Side-chain recognition between a minibinder and a VOC domain-containing protein

A phenylalanine on one strand of the target, a VOC domain-containing protein, lay at the center of this site, with side chains from two helices and a loop of a 78-residue minibinder gathered around it. Nearby were a second phenylalanine, a short loop with an accessible backbone and a cluster of acidic residues.

The target sequence was: MNYDNFFYPAEDLDESKKFYNEVLELPIKFDFSQKGMIAFNVGNEEAAIIIKDKQKFPDIQPSVWIEVENVQTTYEKLLKKNVKFRSKPFKIPTGWVVELYDPSGNIIGITDYNTE

The starting binder sequence was: SEKDRIRALFAKGLRIADEAAGYLDSEEDRASLYRIVAQLERAFNATSSEAEMAFLLIQLRRLIGLVFPSSPEIRNQQ

This is the structural model for those sequences.
């Protein structure tokens, strides 16, 4: 398991961009401002902090995303442990994703990069 | 042939990047995507290190995967 990325909502995308880039002095990794998504590098970490504009992504909640070797295998293992999932695994062109809740209701995302 | 497998996956990643560009509604955002993809491709083509090739493949996949929607339907399935 490795960190994939960290997601936070932005109420005002431009204000949040200035906070992370100028106040926290985090370099921009990528800027898809018109889509409402901006990523920031943290040191030498592969995982980025990613802000998503609530106006474009109204269901966005804070979440950590974790890369696993296989989402389906992880999903089945965690189901046996009575973990609550938002859905069955969902395929995107780069791999599989699924979201789950911790006991406090925080969202954790699970992804792989298996294109088969 | 592990390098050949990585090259094939990187080429597939470039095709997926074109698909991802379709989810970016502005030319400005598409240009930003292709600028980073082009940087990754140049670095990929410039190295003979299998480890560096694998790293660049991972960077490409992470970048383009973010552009596809995580469906609102996923959040509503309980």
């Amino acid at each position: 398991m490795n960190y994939d990325n960290f997601f936070y909502p932005a109420e005002d995308l431009d204000e949040s961009k200035k906070f992370y880039n100028e106040v926290l002095e985090l370099p921009i990794k990528f800027d898809f401002s018109q889509k409402g998504m901006i990523a920031f590098n943290v040191g030498n970490e592969e995982a980025a902090i990613i802000i998503k504009d609530k106006q474009k992504f109204p269901d966005i909640q804070p979440s950590v995303w974790i890369e696993v070797e296989n989402v389906q295998t992880t999903y089945e293992k965690l189901l046996k442990k009575n973990v609550k999932f938002r859905s069955k695994p969902f395929k995107i062109p780069t791999g599989w994703v699924v979201e789950l809740y911790d006991p406090s209701g925080n969202i954790i995302g699970i992804t792989d990069y298996n294109t088969e | 042939s592990e390098k050949d497998r990585i090259r094939a996956l990187f080429a597939k990643g470039l095709r997926i990047a074109d698909e991802a560009a379709g989810y970016l509604d502005s030319e400005e955002d598409r240009a930003s995507l292709y600028r980073i993809v082009a940087q990754l491709e140049r670095a990929f083509n410039a190295t003979s290190s299998e480890a560096e090739m694998a790293f660049l493949l991972i960077q490409l996949r992470r970048l383009i995967g973010l552009v596809f929607p995580s469906s609102p339907e996923i959040r509503n399935q309980q």

In the starting design, binder helix 2 lay against target F30 and F32, while helix 3 reached from those rings to the acidic cluster of target D4, E46 and E67. All structures and effects on binding were computed, and none has been tested experimentally. Each mutant of the binder was made from the best design so far and compared with it.

Mutation of K to S at position 12 left predicted affinity about the same. The lysine, in helix 1, had hydrogen-bonded to target T115 and formed a salt bridge with target E116. Serine kept no stable contact, which suggested that these polar links contributed little. The starting design was retained.

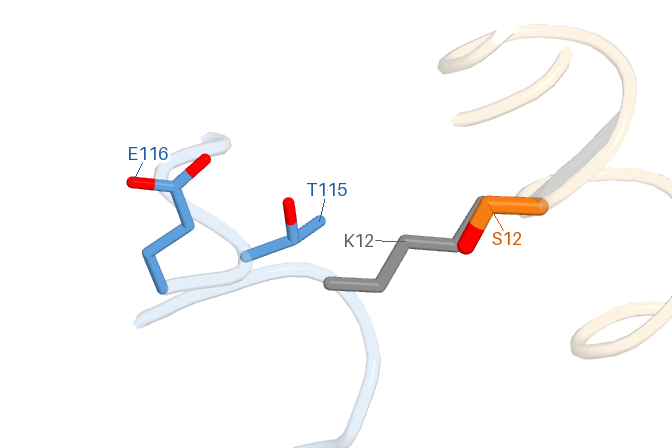
K to S at position 12 is shown near target T115 and E116, with the old side chain gray, the new one orange and target residues blue. Each close-up shows one of several predicted models, with close polar atoms joined by dashes; the text counts only contacts that most of the models share.

K to N at position 12, together with G to L at position 65, gave a predicted loss and was set aside. The glycine in helix 3 had only grazed target I92 and T94. The mutant could not be placed reliably on the target, so no contacts were available to explain the loss.

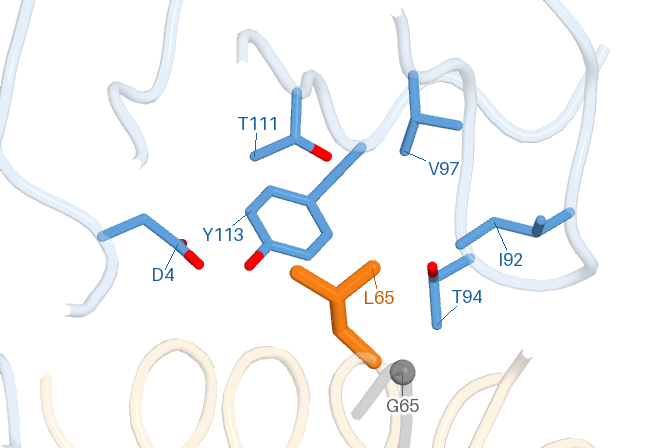
G to L at position 65 is shown among target I92, T94, T111 and Y113.

With L to V at position 63, predicted affinity increased. Leucine in helix 3 had rested against target F30 and F32, whereas valine touched only F30. Binder S32 gained a hydrogen bond to the backbone of target D31, and binder I58 met target Y113, although some packing was lost elsewhere. The shorter side chain may have let the helices settle more favorably. This became the best design so far.

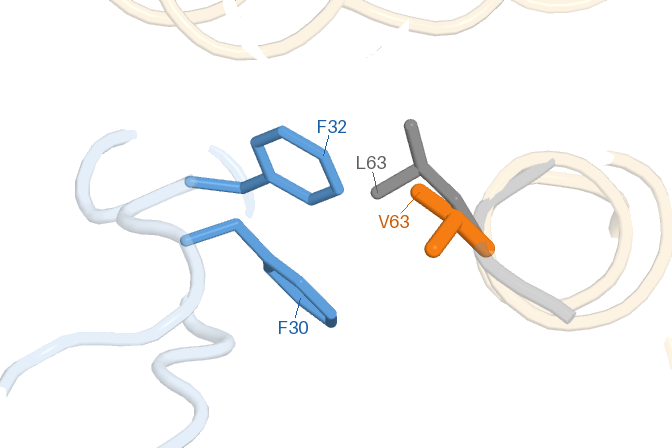
L to V at position 63 is shown beside target F30 and F32.

A mutant combining G to N at position 65 with I to R at position 74 ranked far lower and was dropped. Asparagine hydrogen-bonded to target T94, but binder I58 and R61 lost contacts in the same region. In helix 4, isoleucine had leaned on target R86, and the like-charged arginine found no lasting partner. Either mutation could have caused the loss.

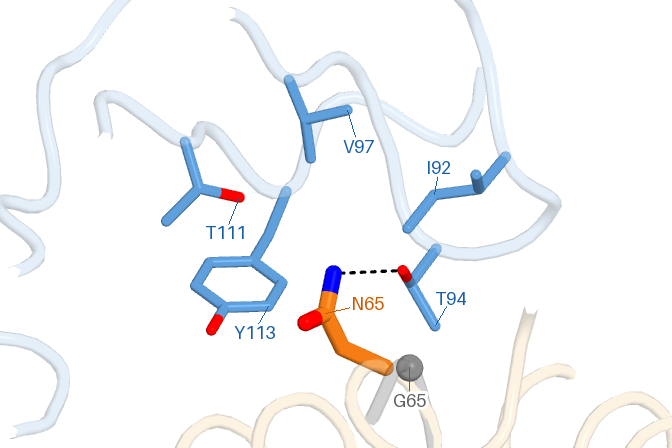
G to N at position 65 is shown with target I92, T94 and Y113.

I to R at position 58 brought a predicted gain and was carried forward. This helix 3 residue exchanged packing against target Y113 for a salt bridge with target E46. A long, positive side chain plausibly suited the edge of the acidic cluster better than a hydrocarbon did.

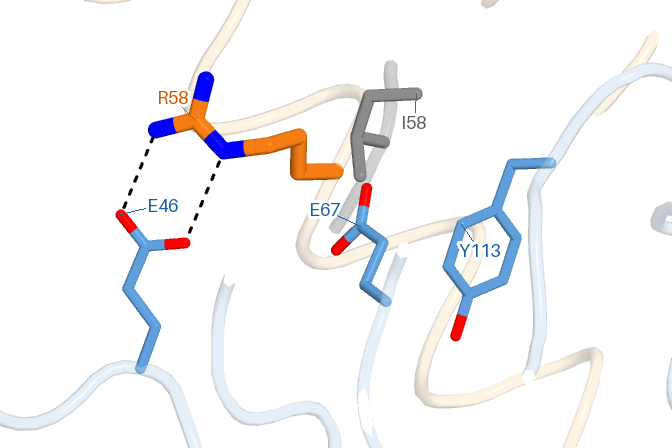
I to R at position 58 is shown with target E46, E67 and Y113.

Predicted affinity decreased sharply with D to K at position 29, which was rejected. The aspartate in helix 2 had hydrogen-bonded to the backbone of target S33, Q34 and K35, and the mutant had no dependable binding orientation. A carboxylate can accept hydrogen bonds from successive backbone amides and lysine cannot, so the mutation probably removed an anchor.

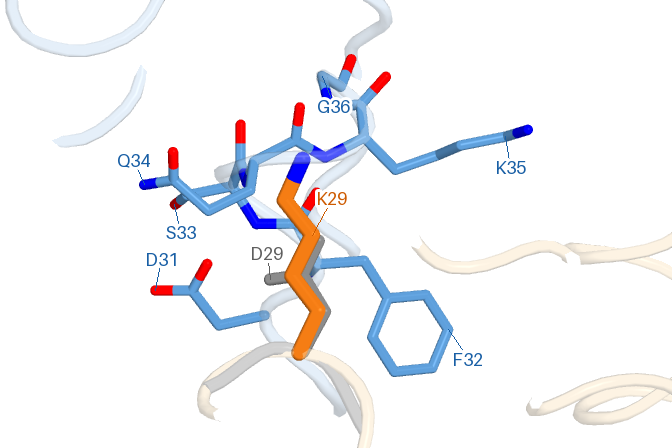
D to K at position 29 is shown near target S33, Q34 and K35, with the mutant laid onto the earlier design's pose.

F to Y at position 68 ranked lower, and phenylalanine stayed. Both rings reached from helix 3 to target I92 and P93, but binder E19 and Y23 lost their contacts in the mutant. The added hydroxyl may have been awkward against this nonpolar patch, though the ring's own contacts did not explain the result.

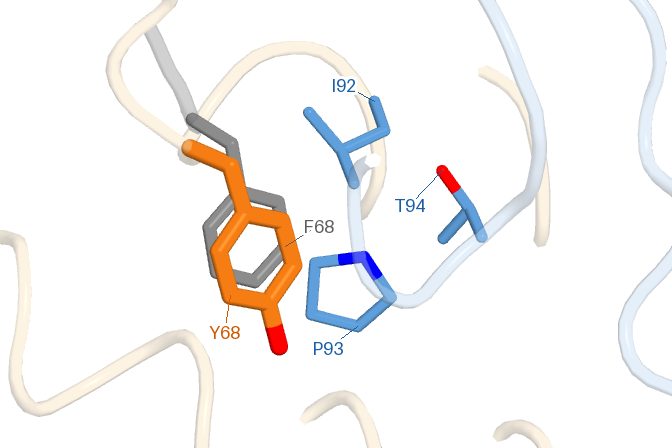
F to Y at position 68 is shown against target I92, P93 and T94.

E to R at position 73 made no appreciable difference to predicted affinity and was not kept. Glutamate in helix 4 had merely brushed target R86, and arginine brushed target D59. The position seemed too peripheral for its charge to matter.

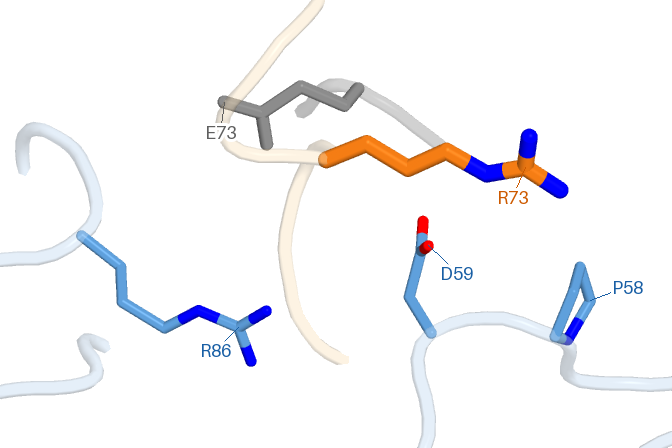
E to R at position 73 is shown near target D59 and R86.

Pairing R to Q at position 62 with P to D at position 72 produced a predicted loss, and neither was retained. Arginine in helix 3 had formed salt bridges with target D4, E46 and E67, while glutamine made only glancing contact. In helix 4, proline had rested on target F90, whereas aspartate paired with target R86 but approached the like charge of target E99. The two effects could not be separated.

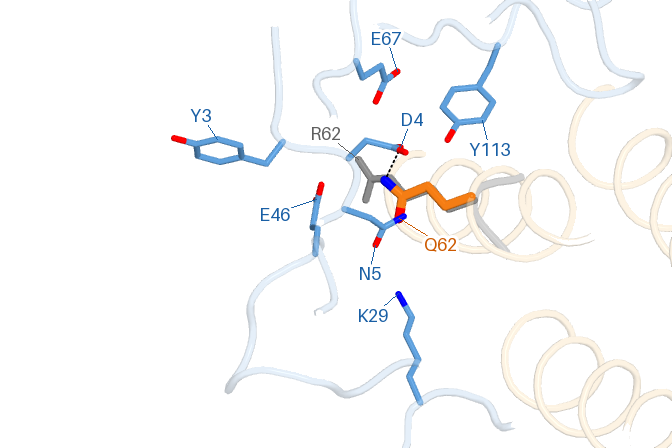
R to Q at position 62 is shown with target D4, E46, E67 and Y113.

V to W at position 63 caused a large predicted loss. Tryptophan lay against target K29 instead of F30, and binder I36 and L66 lost packing with target K29 and M37, respectively. Since valine had also outranked leucine, room here appeared limited. Valine remained.

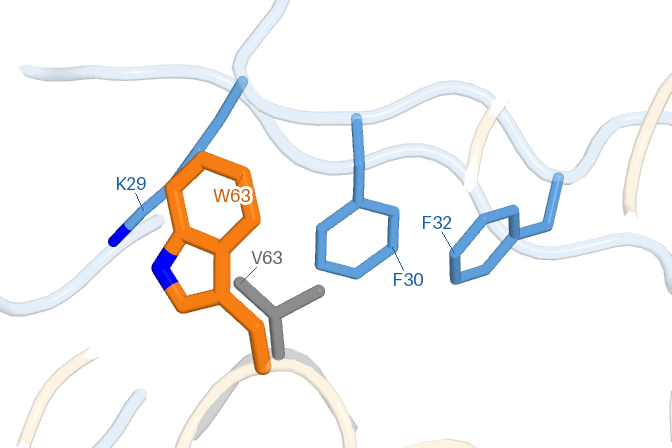
V to W at position 63 is shown with target K29, F30 and F32.

The mutant carrying I to Y at position 36 and P to A at position 69 ranked higher and became the best design so far. Tyrosine in helix 2 covered target K29 and F30, as isoleucine had, and alanine, like proline, scarcely reached the target. Binder V63 now met target F32 and binder F68 met target T94, while binder I16 and P72 lost contacts. A broader aromatic surface or a more regular helix 3 could have helped, but neither mutation was tried alone.

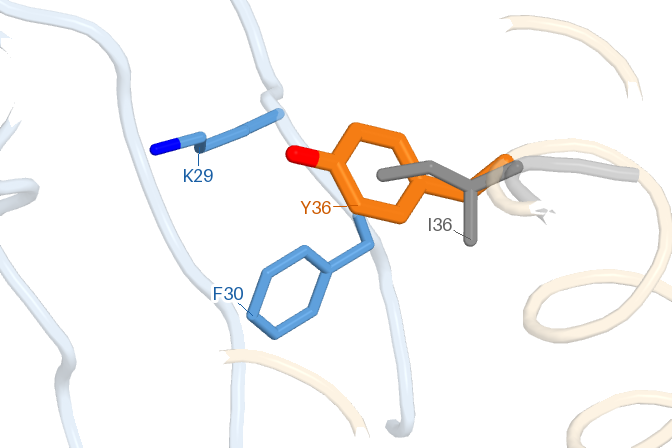
I to Y at position 36 is shown against target K29 and F30.

Predicted affinity held steady with R to N at position 62. The salt bridges to the acidic cluster disappeared, but asparagine hydrogen-bonded to target D4 and N5, including the D4 backbone. Well-placed neutral bonds could apparently stand in for charge. Arginine was retained.

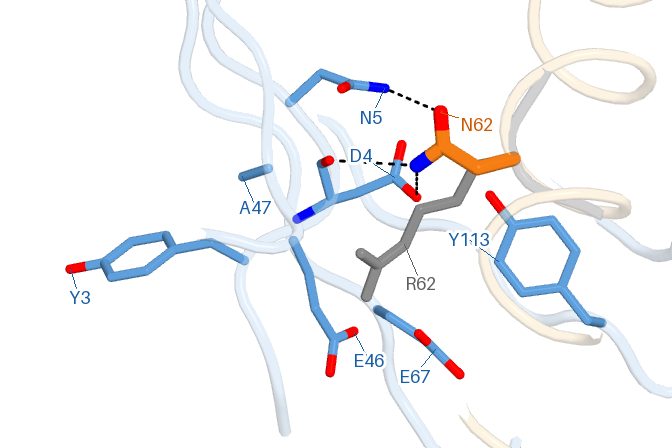
R to N at position 62 is shown with target D4, N5, E46 and E67.

G to M at position 65 ranked about level and was not adopted. Methionine packed against target I92, T94, T111 and Y113, where glycine had hardly touched, yet the extra contact brought no predicted benefit. Its tolerance argued against bulk alone as the cause of the earlier losses involving this position.

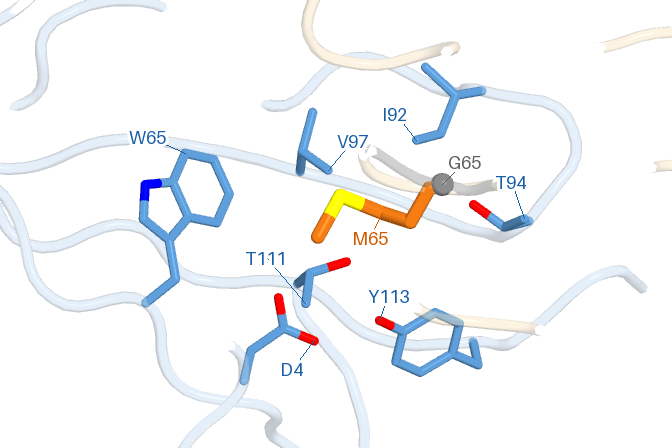
G to M at position 65 is shown among target I92, T94, T111 and Y113.

R to L at position 58 decreased predicted affinity, so arginine stayed. Leucine gave up the salt bridge with target E46 and lay against target Y113, as the original isoleucine had. Both nonpolar residues thus ranked below arginine, supporting the inference that the charge pair mattered.

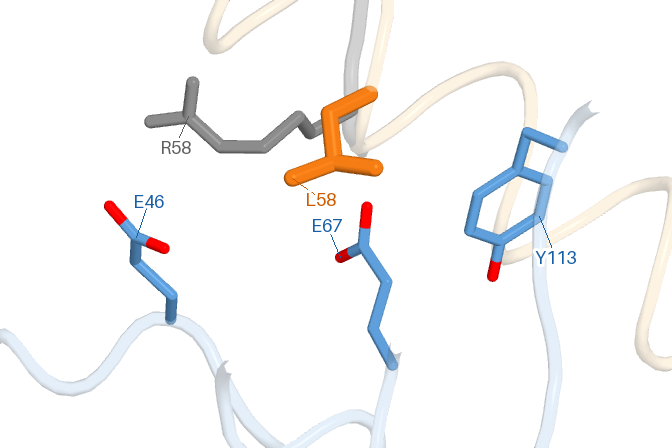
R to L at position 58 is shown with target E46, E67 and Y113.

Together, F to S at position 55 and S to D at position 71 left the ranking essentially unchanged and were not kept. Serine in helix 3 replaced packing against target E46 with a hydrogen bond, and aspartate in the loop after that helix turned a hydrogen bond with target K35 into a salt bridge. Each position kept its partner, which may explain the even result.

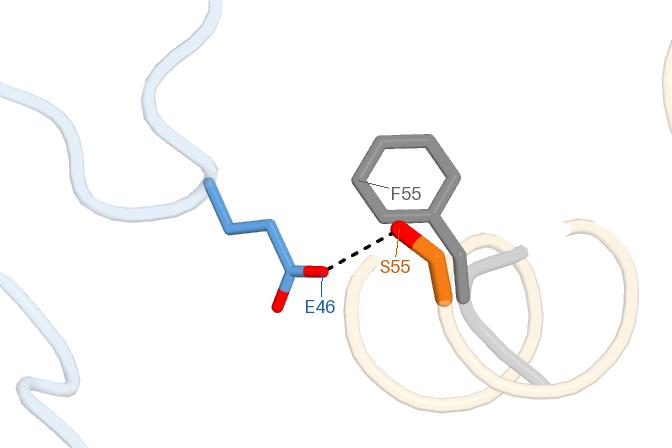
F to S at position 55 is shown beside target E46.

When F to S at position 55 was combined with R to Q at position 61, there was neither a predicted gain nor a loss, and the best design so far stood. Serine again bonded to target E46. Glutamine in helix 3 lay on target Y113 as arginine had, suggesting that this contact needed no charge.

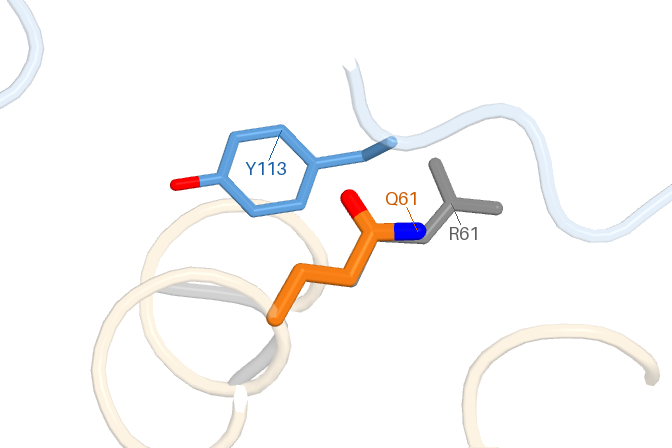
R to Q at position 61 is shown against target Y113.

E to P at position 19 with R to Q at position 62 ranked lower and was discarded. Proline lost a faint contact with target P93 and may have strained helix 1. Glutamine again only skimmed the acidic cluster, making neither arginine's salt bridges nor asparagine's hydrogen bonds, although its share of the loss remained uncertain.

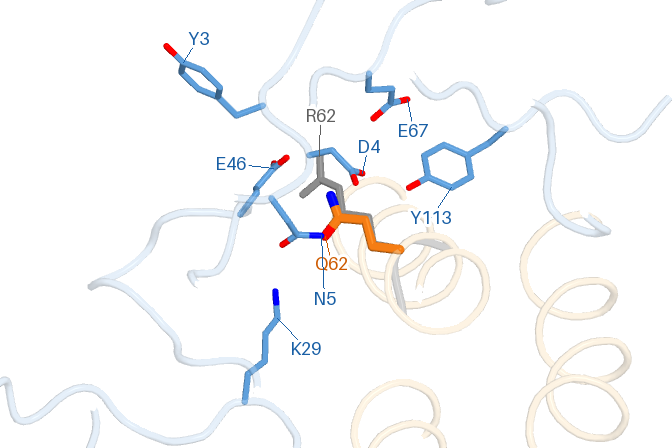
R to Q at position 62 is shown with target Y3, D4, E46 and E67.

R to K at position 62 and I to Y at position 74 gave much the same predicted affinity and were not carried forward. Lysine kept a salt bridge with target D4 and bonded to the backbone of target Y3 and D4, apparently covering much of arginine's role. Tyrosine touched target I92, as isoleucine had, and added target P93, while binder F68 lost contact with target T94.

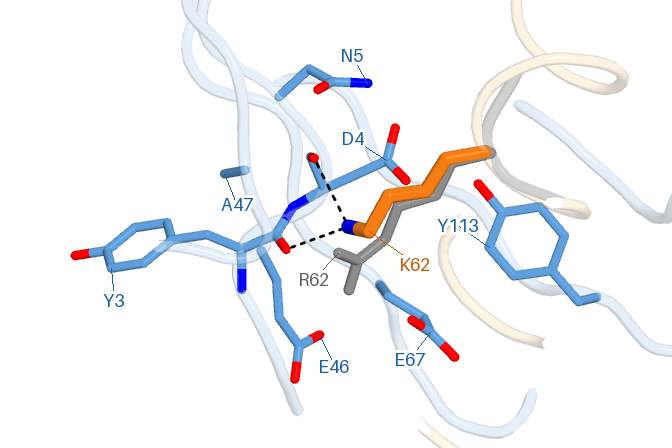
R to K at position 62 is shown with target Y3, D4, E46 and E67.

The best design overall carried I to Y at position 36, I to R at position 58, L to V at position 63 and P to A at position 69. It ranked far higher than the start, and its interface was modeled with confidence.

Its sequence was: SEKDRIRALFAKGLRIADEAAGYLDSEEDRASLYRYVAQLERAFNATSSEAEMAFLLRQLRRVIGLVFASSPEIRNQQ

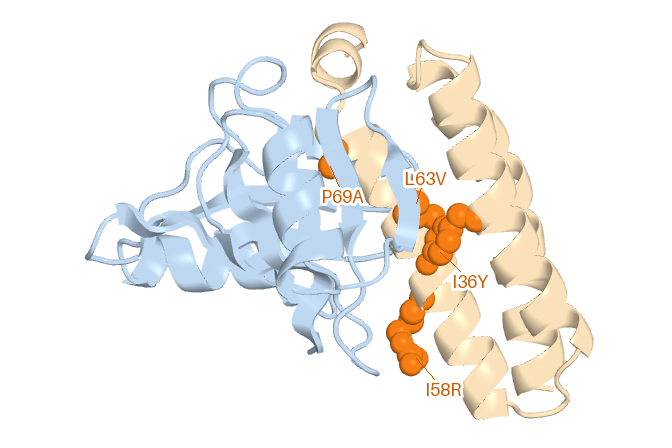
The whole final complex is shown with the target pale blue, the binder pale orange and the side chains that differ from the start as orange spheres.

The predictions favored a binder that held the target's S33 to K35 backbone with aspartate at position 29 and enclosed target F30 and F32 in closely fitted nonpolar side chains. These included a compact valine at 63, alongside binder L33, L66 and V67, which were never varied. Tyrosine at 36 and alanine at 69 were favored as a pair, and phenylalanine at 68 suited target I92 and P93. At the acidic cluster, the preference was for arginine at 58 and a side chain at 62 able to bond to target D4, whether arginine, asparagine or, in a double mutant, lysine. Binder positions 12, 55, 61, 71 and 73 appeared more permissive.

The predictions disfavored lysine at 29, bulk at 63, isoleucine or leucine at 58 and tyrosine at 68. Glutamine at 62 and leucine or asparagine at 65 also warranted caution, although each ranked lower only in the company of another mutation.